# Reading a lipocalin-like surface, one variant at a time

Target, a lipocalin-like domain-containing protein from Cytophagales (possibly one domain of it): MSASHTWAQTGPAKKAQQLTPYELLQGVWATSKEENAVFWVRGSSLYYTDFQDTPVRYSITASKLTIYNEGTPSTSRIKKLTKDSLVYVNEFGFVGRMYKRK

Starting template, an antibody Fv with heavy chain (H:) and light chain (L:), each numbered sequentially: VH: QVQLVQSGAEVKKPGSSVKVSCKASGGTFSNYLVGWVRQAPGQGLEWVGSVLLLVRGRNYARKFQGRVTITADKSSNIAYMELTSLRFEDTAVYYCARFGGVRVKDGDSEPYGIMVVWGQGTTVTVSS VL: QSALTQPPSASGSPGQSVTISCTGTYNDSGEIEPVSWYQQHAGKVPKLMIFEDNKRPSGVPDRFSGSKSGNTASLTVSGLQAEDEADYYCSSVDDSIDEAVFGGGTKLTVL

Every structure and binding effect described here is computed from predicted structures; none has been measured.

## 1. L:S96→K

What happens when a small polar residue in CDR-L3 becomes a long, positively charged one? In the template, L:S96 has no steady contact with the target.

Result: the mutation is predicted to be harmless, with binding about the same, and the template stays. L:K96 finds no steady partner either, which probably explains why so large a change in side chain matters so little.

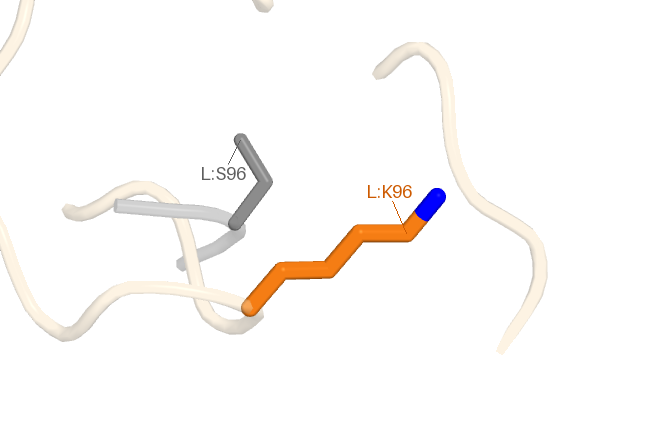
Close-up of L:S96→K, with the old side chain gray and the new one orange; no target residue (blue) is close enough to be drawn. These views use one predicted model apiece and draw its polar contacts as dashes; the description keeps to bonds found in a majority of the models.

## 2. H:N59→S

Does CDR-H2 need its asparagine? The side chain of H:N59 hydrogen-bonds to the backbone of the target's V95, and serine is shorter but still polar.

Result: predicted binding hardly moves, so this mutation too counts as harmless, and the template is kept. The model does not place H:S59 reliably, so whether the hydrogen bond survives is unclear. The contacts leave this result unexplained.

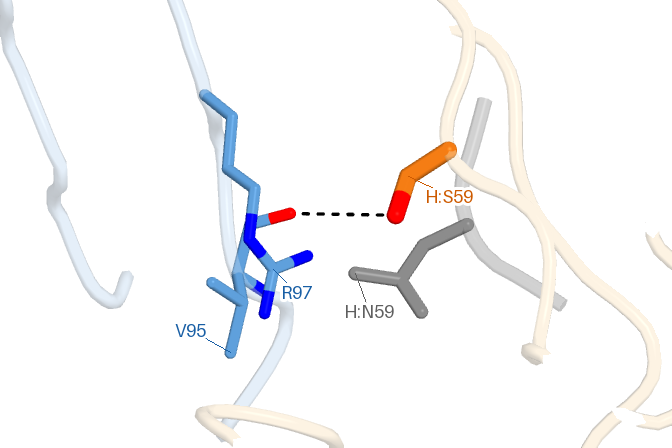
Close-up of H:N59→S, with the target's V95 and R97.

## 3. L:E33→F

Should a charged residue give way to an aromatic one? L:E33, in CDR-L1, forms a salt bridge with the target's R77. Phenylalanine cannot.

Result: this variant is predicted to be helpful, and it becomes the template. L:F33 now packs against the target's K79 and V89, while L:D53 forms a salt bridge with R77. The likely reason is that the aromatic ring adds nonpolar contact while another acid answers the arginine's charge.

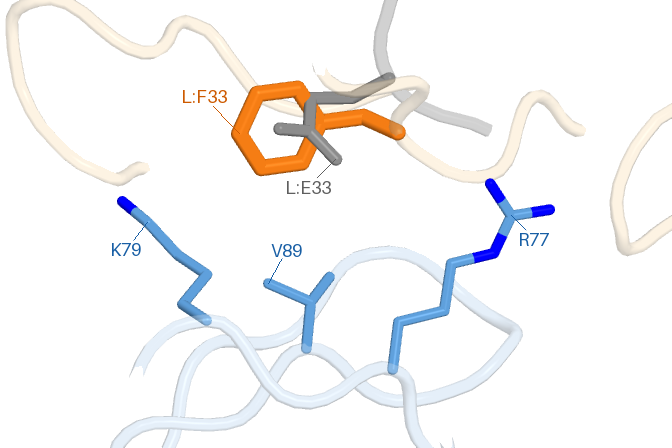
Close-up of L:E33→F, with the target's R77, K79 and V89.

## 4. H:R56→H, H:G100→D, L:F33→A and L:S36→D

Can four positions change at once? In CDR-H2, H:R56 packs on the target's V38 and forms a salt bridge with its D50. In CDR-L1, L:F33 packs on K79 and V89. H:G100 (CDR-H3) and L:S36 (CDR-L1) only graze the target, the first at F92, the second at E91 and F92.

Result: the combination is predicted to be very harmful, and the template stays. None of the four new residues is placed with confidence. Losing the arginine's full charge and the phenylalanine's bulk may both contribute, but the variant cannot separate the four effects.

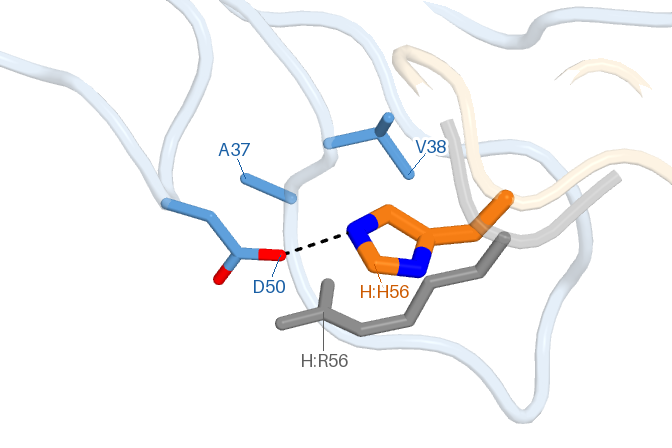
Close-up of H:R56→H, with the target's A37, V38 and D50.

## 5. H:R56→L, L:S36→T, L:F51→W and L:D98→I

What if two charged residues become greasy and an aromatic one grows? H:R56 still pairs with the target's D50. L:D98, in CDR-L3, forms salt bridges with K79 and R97 and packs on R97. L:F51, a framework residue, packs on E91 and F92, and L:S36 lightly touches the same two.

Result: a large loss is predicted, making this variant very harmful, so the template does not change. The new side chains have no dependable placement. Leucine and isoleucine carry no charge to offer D50, K79 or R97, a plausible cause, though the blame cannot be divided.

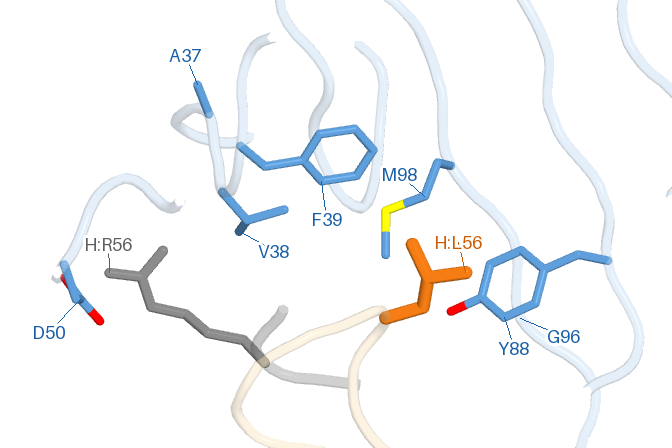
Close-up of H:R56→L, laid onto the earlier design's pose, with the target's A37, V38, F39, D50, Y88, G96 and M98.

## 6. H:L52→D

Is a leucine in CDR-H2 worth keeping if it has no steady contact with the target? Here it becomes a negatively charged aspartate.

Result: the mutation is predicted to be very helpful, and the variant becomes the template. Yet H:D52 makes no steady contact either. Nearby, H:N31 gains packing on the target's F51, and H:V55 loses its packing on F39. These small shifts do not account for so large a gain.

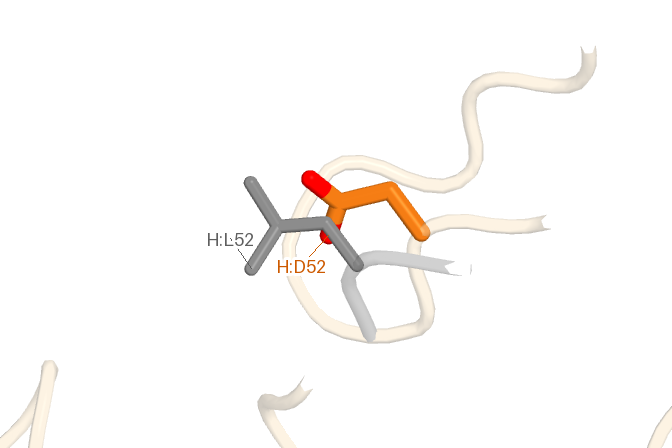
Close-up of H:L52→D; no target residue is close enough to be drawn.

## 7. L:A100→N

Can a polar side chain in CDR-L3 find something to hold? L:A100 merely brushes the target's G93.

Result: predicted binding stays about level, so the mutation is harmless and the template remains. L:N100 does hydrogen-bond to the backbone of G93 and V95, and it packs on F94. But the pose shifts: H:D52 gains contacts with Y88 and N90, while H:N31, H:S50 and H:L54 each lose packing. Gains and losses may roughly cancel.

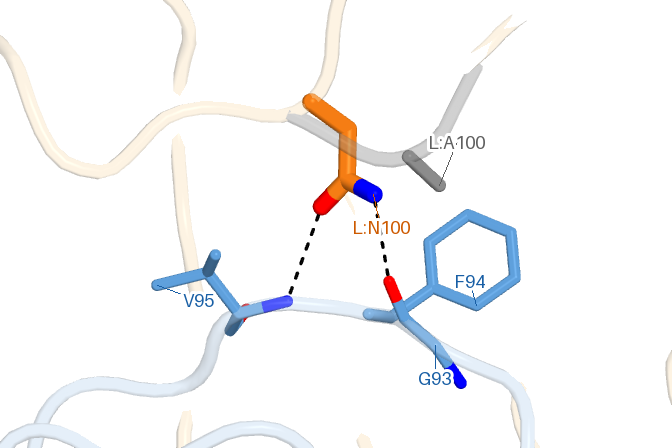
Close-up of L:A100→N, with the target's G93, F94 and V95.

## 8. H:V55→D, H:R56→K, L:I32→W and L:S36→V

How does the interface take four mutations when one of them keeps its charge? H:V55 packs on the target's Y48 and M98, and H:R56 on V38, with its salt bridge to D50. In CDR-L1, L:I32 grazes R77, and L:S36 grazes E91 and F92.

Result: together these mutations are predicted to be harmless, and the template is retained. H:K56 keeps both the packing and the salt bridge, as its positive charge would suggest. H:D55 packs on F39 and M98 and hydrogen-bonds to Y88, L:V36 packs on F92, and L:W32 still only grazes R77.

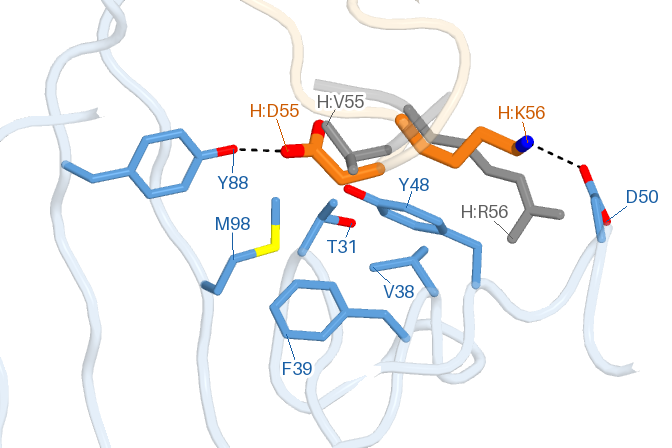
Close-up of H:V55→D and H:R56→K, with the target's T31, V38, F39, Y48, D50, Y88 and M98.

## 9. H:P111→Y

Does a proline in CDR-H3 matter when it has no steady contact? Tyrosine is larger and aromatic.

Result: no real change is predicted. The variant is harmless, and the template carries on. H:Y111 does not reach the target steadily. Elsewhere, H:R103 gains a salt bridge with the target's E70, and H:I114 takes over from H:M115 in packing on F92, so the contacts look more exchanged than improved.

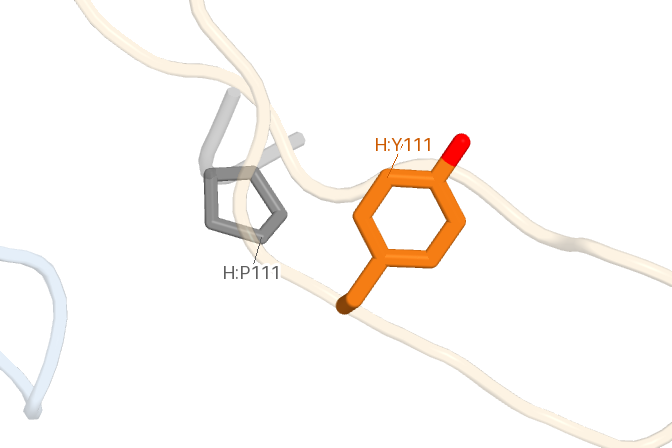
Close-up of H:P111→Y, with the old binder laid onto the new pose; no target residue is close enough to be drawn.

## 10. H:R56→P, H:G57→A, H:V102→I and H:R103→V

What if CDR-H2 and CDR-H3 change together? H:R56 holds the target's V38 and D50, and H:G57 just touches T31. H:V102 and H:R103 have no steady contact in the template.

Result: very harmful, according to the prediction, and the template stands. The model cannot settle any of the four new residues. Proline has no charge to pair with D50, which may be part of the problem, but the mutations came as a set.

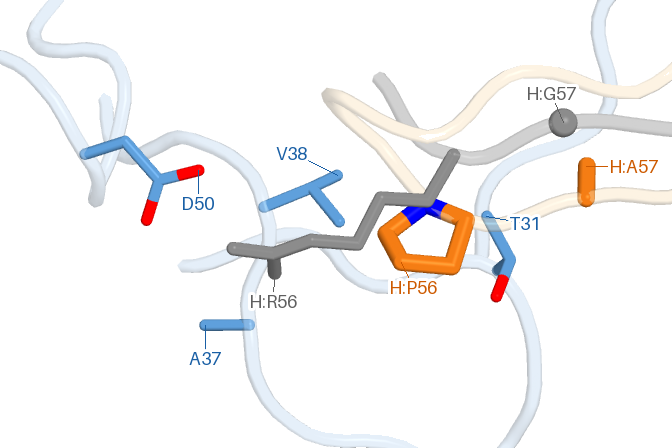
Close-up of H:R56→P and H:G57→A, laid onto the earlier design's pose, with the target's T31, A37, V38 and D50.

## 11. H:F99→Y

Does one added hydroxyl group matter? H:F99, in CDR-H3, packs on the target's F92 and F94, and tyrosine keeps the ring.

Result: the mutation is predicted to be very harmful, and the template is unchanged. H:Y99 still packs on both phenylalanines, but the pose shifts, and H:N31 and H:L54 lose their packing on F51. The extra polar group may sit poorly in so greasy a spot.

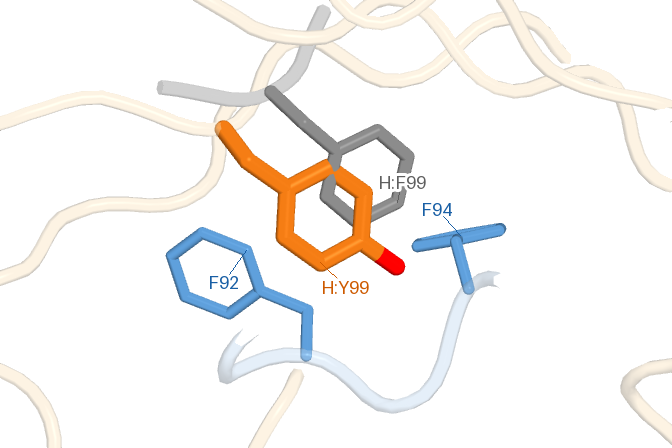
Close-up of H:F99→Y, with the target's F92 and F94.

## 12. H:N59→D, L:S36→D, L:F51→E and L:V93→T

Can this surface accept three new acids and a threonine? H:N59 hydrogen-bonds to the target's V95 backbone and to R97. L:F51 packs on E91 and F92, L:S36 grazes the same pair, and L:V93, in CDR-L3, packs on V89, G93 and V95.

Result: a large drop is predicted, so the variant is very harmful and the template stays. No new residue has a trustworthy placement. Glutamate in place of L:F51 would bring a negative charge toward the target's own E91, one possible cause among four mutations.

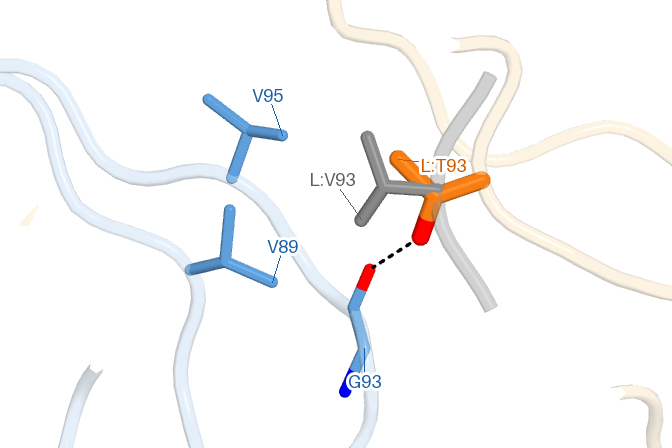
Close-up of L:V93→T, with the target's V89, G93 and V95.

## 13. L:F51→L

Is it enough for framework position L:51 to be greasy, or does it need a ring? L:F51 packs on the target's E91 and F92.

Result: on its own, this mutation is predicted to be very harmful, and the template holds. L:L51 keeps F92 but loses E91. H:L54 also loses packing on F51, and L:D53 its salt bridge with R77, while H:R58 gains one with E35. Leucine's smaller, nonaromatic side chain probably fills the site less well.

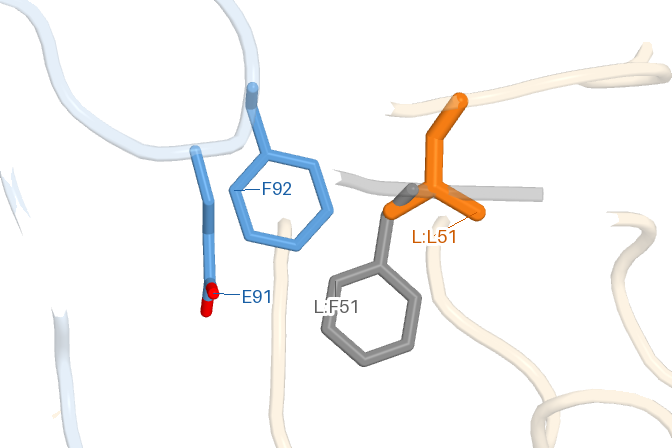
Close-up of L:F51→L, with the target's E91 and F92.

## 14. H:V102→I, H:D106→K, L:E31→D and L:A100→N

What do four mutations do at positions with little contact to lose? H:V102 and H:D106, both in CDR-H3, have no steady partner. L:E31 grazes the target's R77, and L:A100 grazes G93.

Result: the set is predicted to be helpful, and it becomes the template. H:I102 packs on Y48, I67 and N69, and H:K106 on E70, where its charge is a likely match. The backbone of L:D31 hydrogen-bonds to R77, and the side chain of L:N100 to the backbone of F92 and G93. L:A100→N alone was neutral, so the gain probably needs the other mutations, though which ones is unknown.

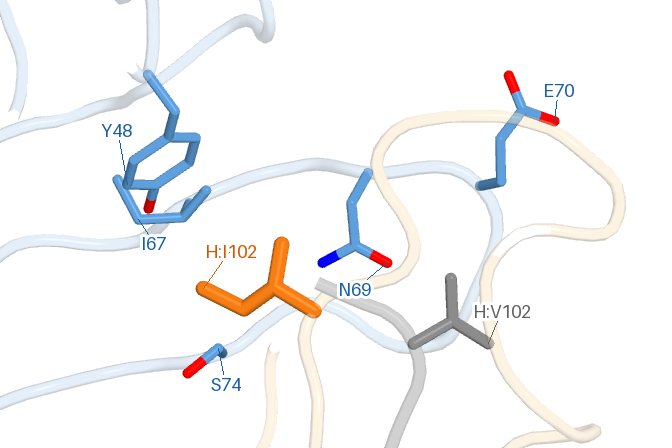
Close-up of H:V102→I, with the target's Y48, I67, N69, E70 and S74.

## 15. H:V104→I

Does a slightly larger greasy residue in CDR-H3 add anything? H:V104 packs on the target's Y48, F51, T54 and V56.

Result: the mutation is predicted to be harmless, without a gain, and the template is kept. H:I104 packs on the same four residues, so valine probably already fills this role.

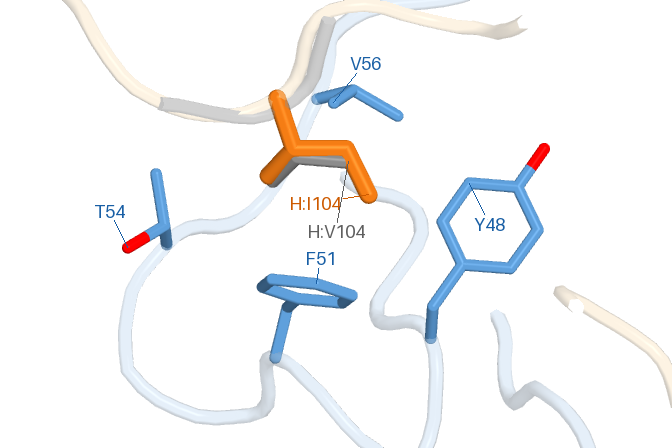
Close-up of H:V104→I, with the target's Y48, F51, T54 and V56.

## 16. H:G57→A

What does a single methyl group do in CDR-H2? H:G57 lightly touches the target's T31.

Result: harmless is again the prediction, and the template stays. H:A57 touches T31 and M98, both lightly. So small a nonpolar addition would be expected to change little.

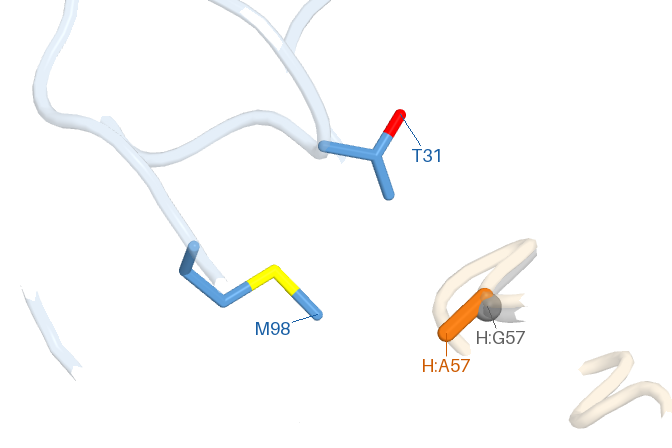
Close-up of H:G57→A, with the target's T31 and M98.

## 17. H:Y112→H

Can a tyrosine in CDR-H3 be traded for histidine? H:Y112 barely meets the target's T72.

Result: predicted binding is about the same, so the mutation is harmless and the template does not change. H:H112 has no steady contact, and there was little to lose.

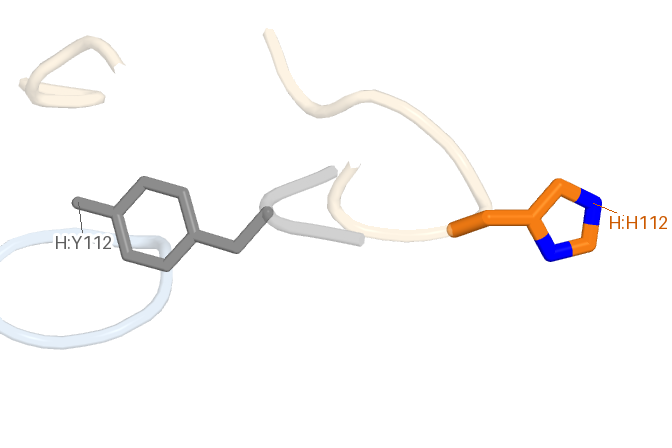
Close-up of H:Y112→H, with the old binder laid onto the new pose; no target residue is close enough to be drawn.

## The best design

The best design is the template set by the fourteenth variant, predicted to bind far better than the start: VH: QVQLVQSGAEVKKPGSSVKVSCKASGGTFSNYLVGWVRQAPGQGLEWVGSVDLLVRGRNYARKFQGRVTITADKSSNIAYMELTSLRFEDTAVYYCARFGGIRVKKGDSEPYGIMVVWGQGTTVTVSS VL: QSALTQPPSASGSPGQSVTISCTGTYNDSGDIFPVSWYQQHAGKVPKLMIFEDNKRPSGVPDRFSGSKSGNTASLTVSGLQAEDEADYYCSSVDDSIDENVFGGGTKLTVL

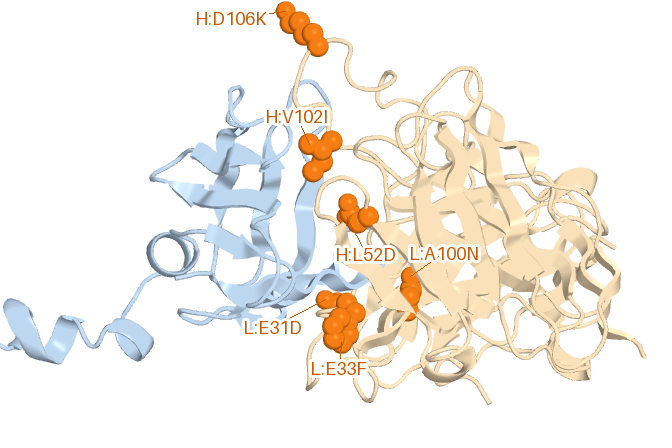
The whole complex, with the target pale blue, the binder pale orange, and the side chains that differ from the start as orange spheres.

## What this target wants from a binder

The predictions favor greasy, largely aromatic contact with the target's F92 and F94. H:F99 and L:F51 carry much of it: tyrosine at the first and leucine at the second are each very harmful alone. L:F33 extends the nonpolar contact to K79 and V89. Around the target's Y48 and F51, H:L54 and H:V104 supply greasy side chains, and H:I102 joins them at Y48.

Charge should be matched. The target's D50 favors a positive residue at H:56: lysine is tolerated, while histidine, leucine and proline appear only in very harmful sets, so their own share is uncertain. The basic R77, K79 and R97 face acids at L:E52, L:D53, L:D95 and L:D98, which are best kept.

H:D52 is strongly favored over leucine, for reasons the contacts do not show. Positions with little or no contact, such as L:96, H:111 and H:112, accept change but offer little.

What to avoid, as far as the predictions go, is altering the ring at H:99 or L:51, or removing the positive charge at H:56.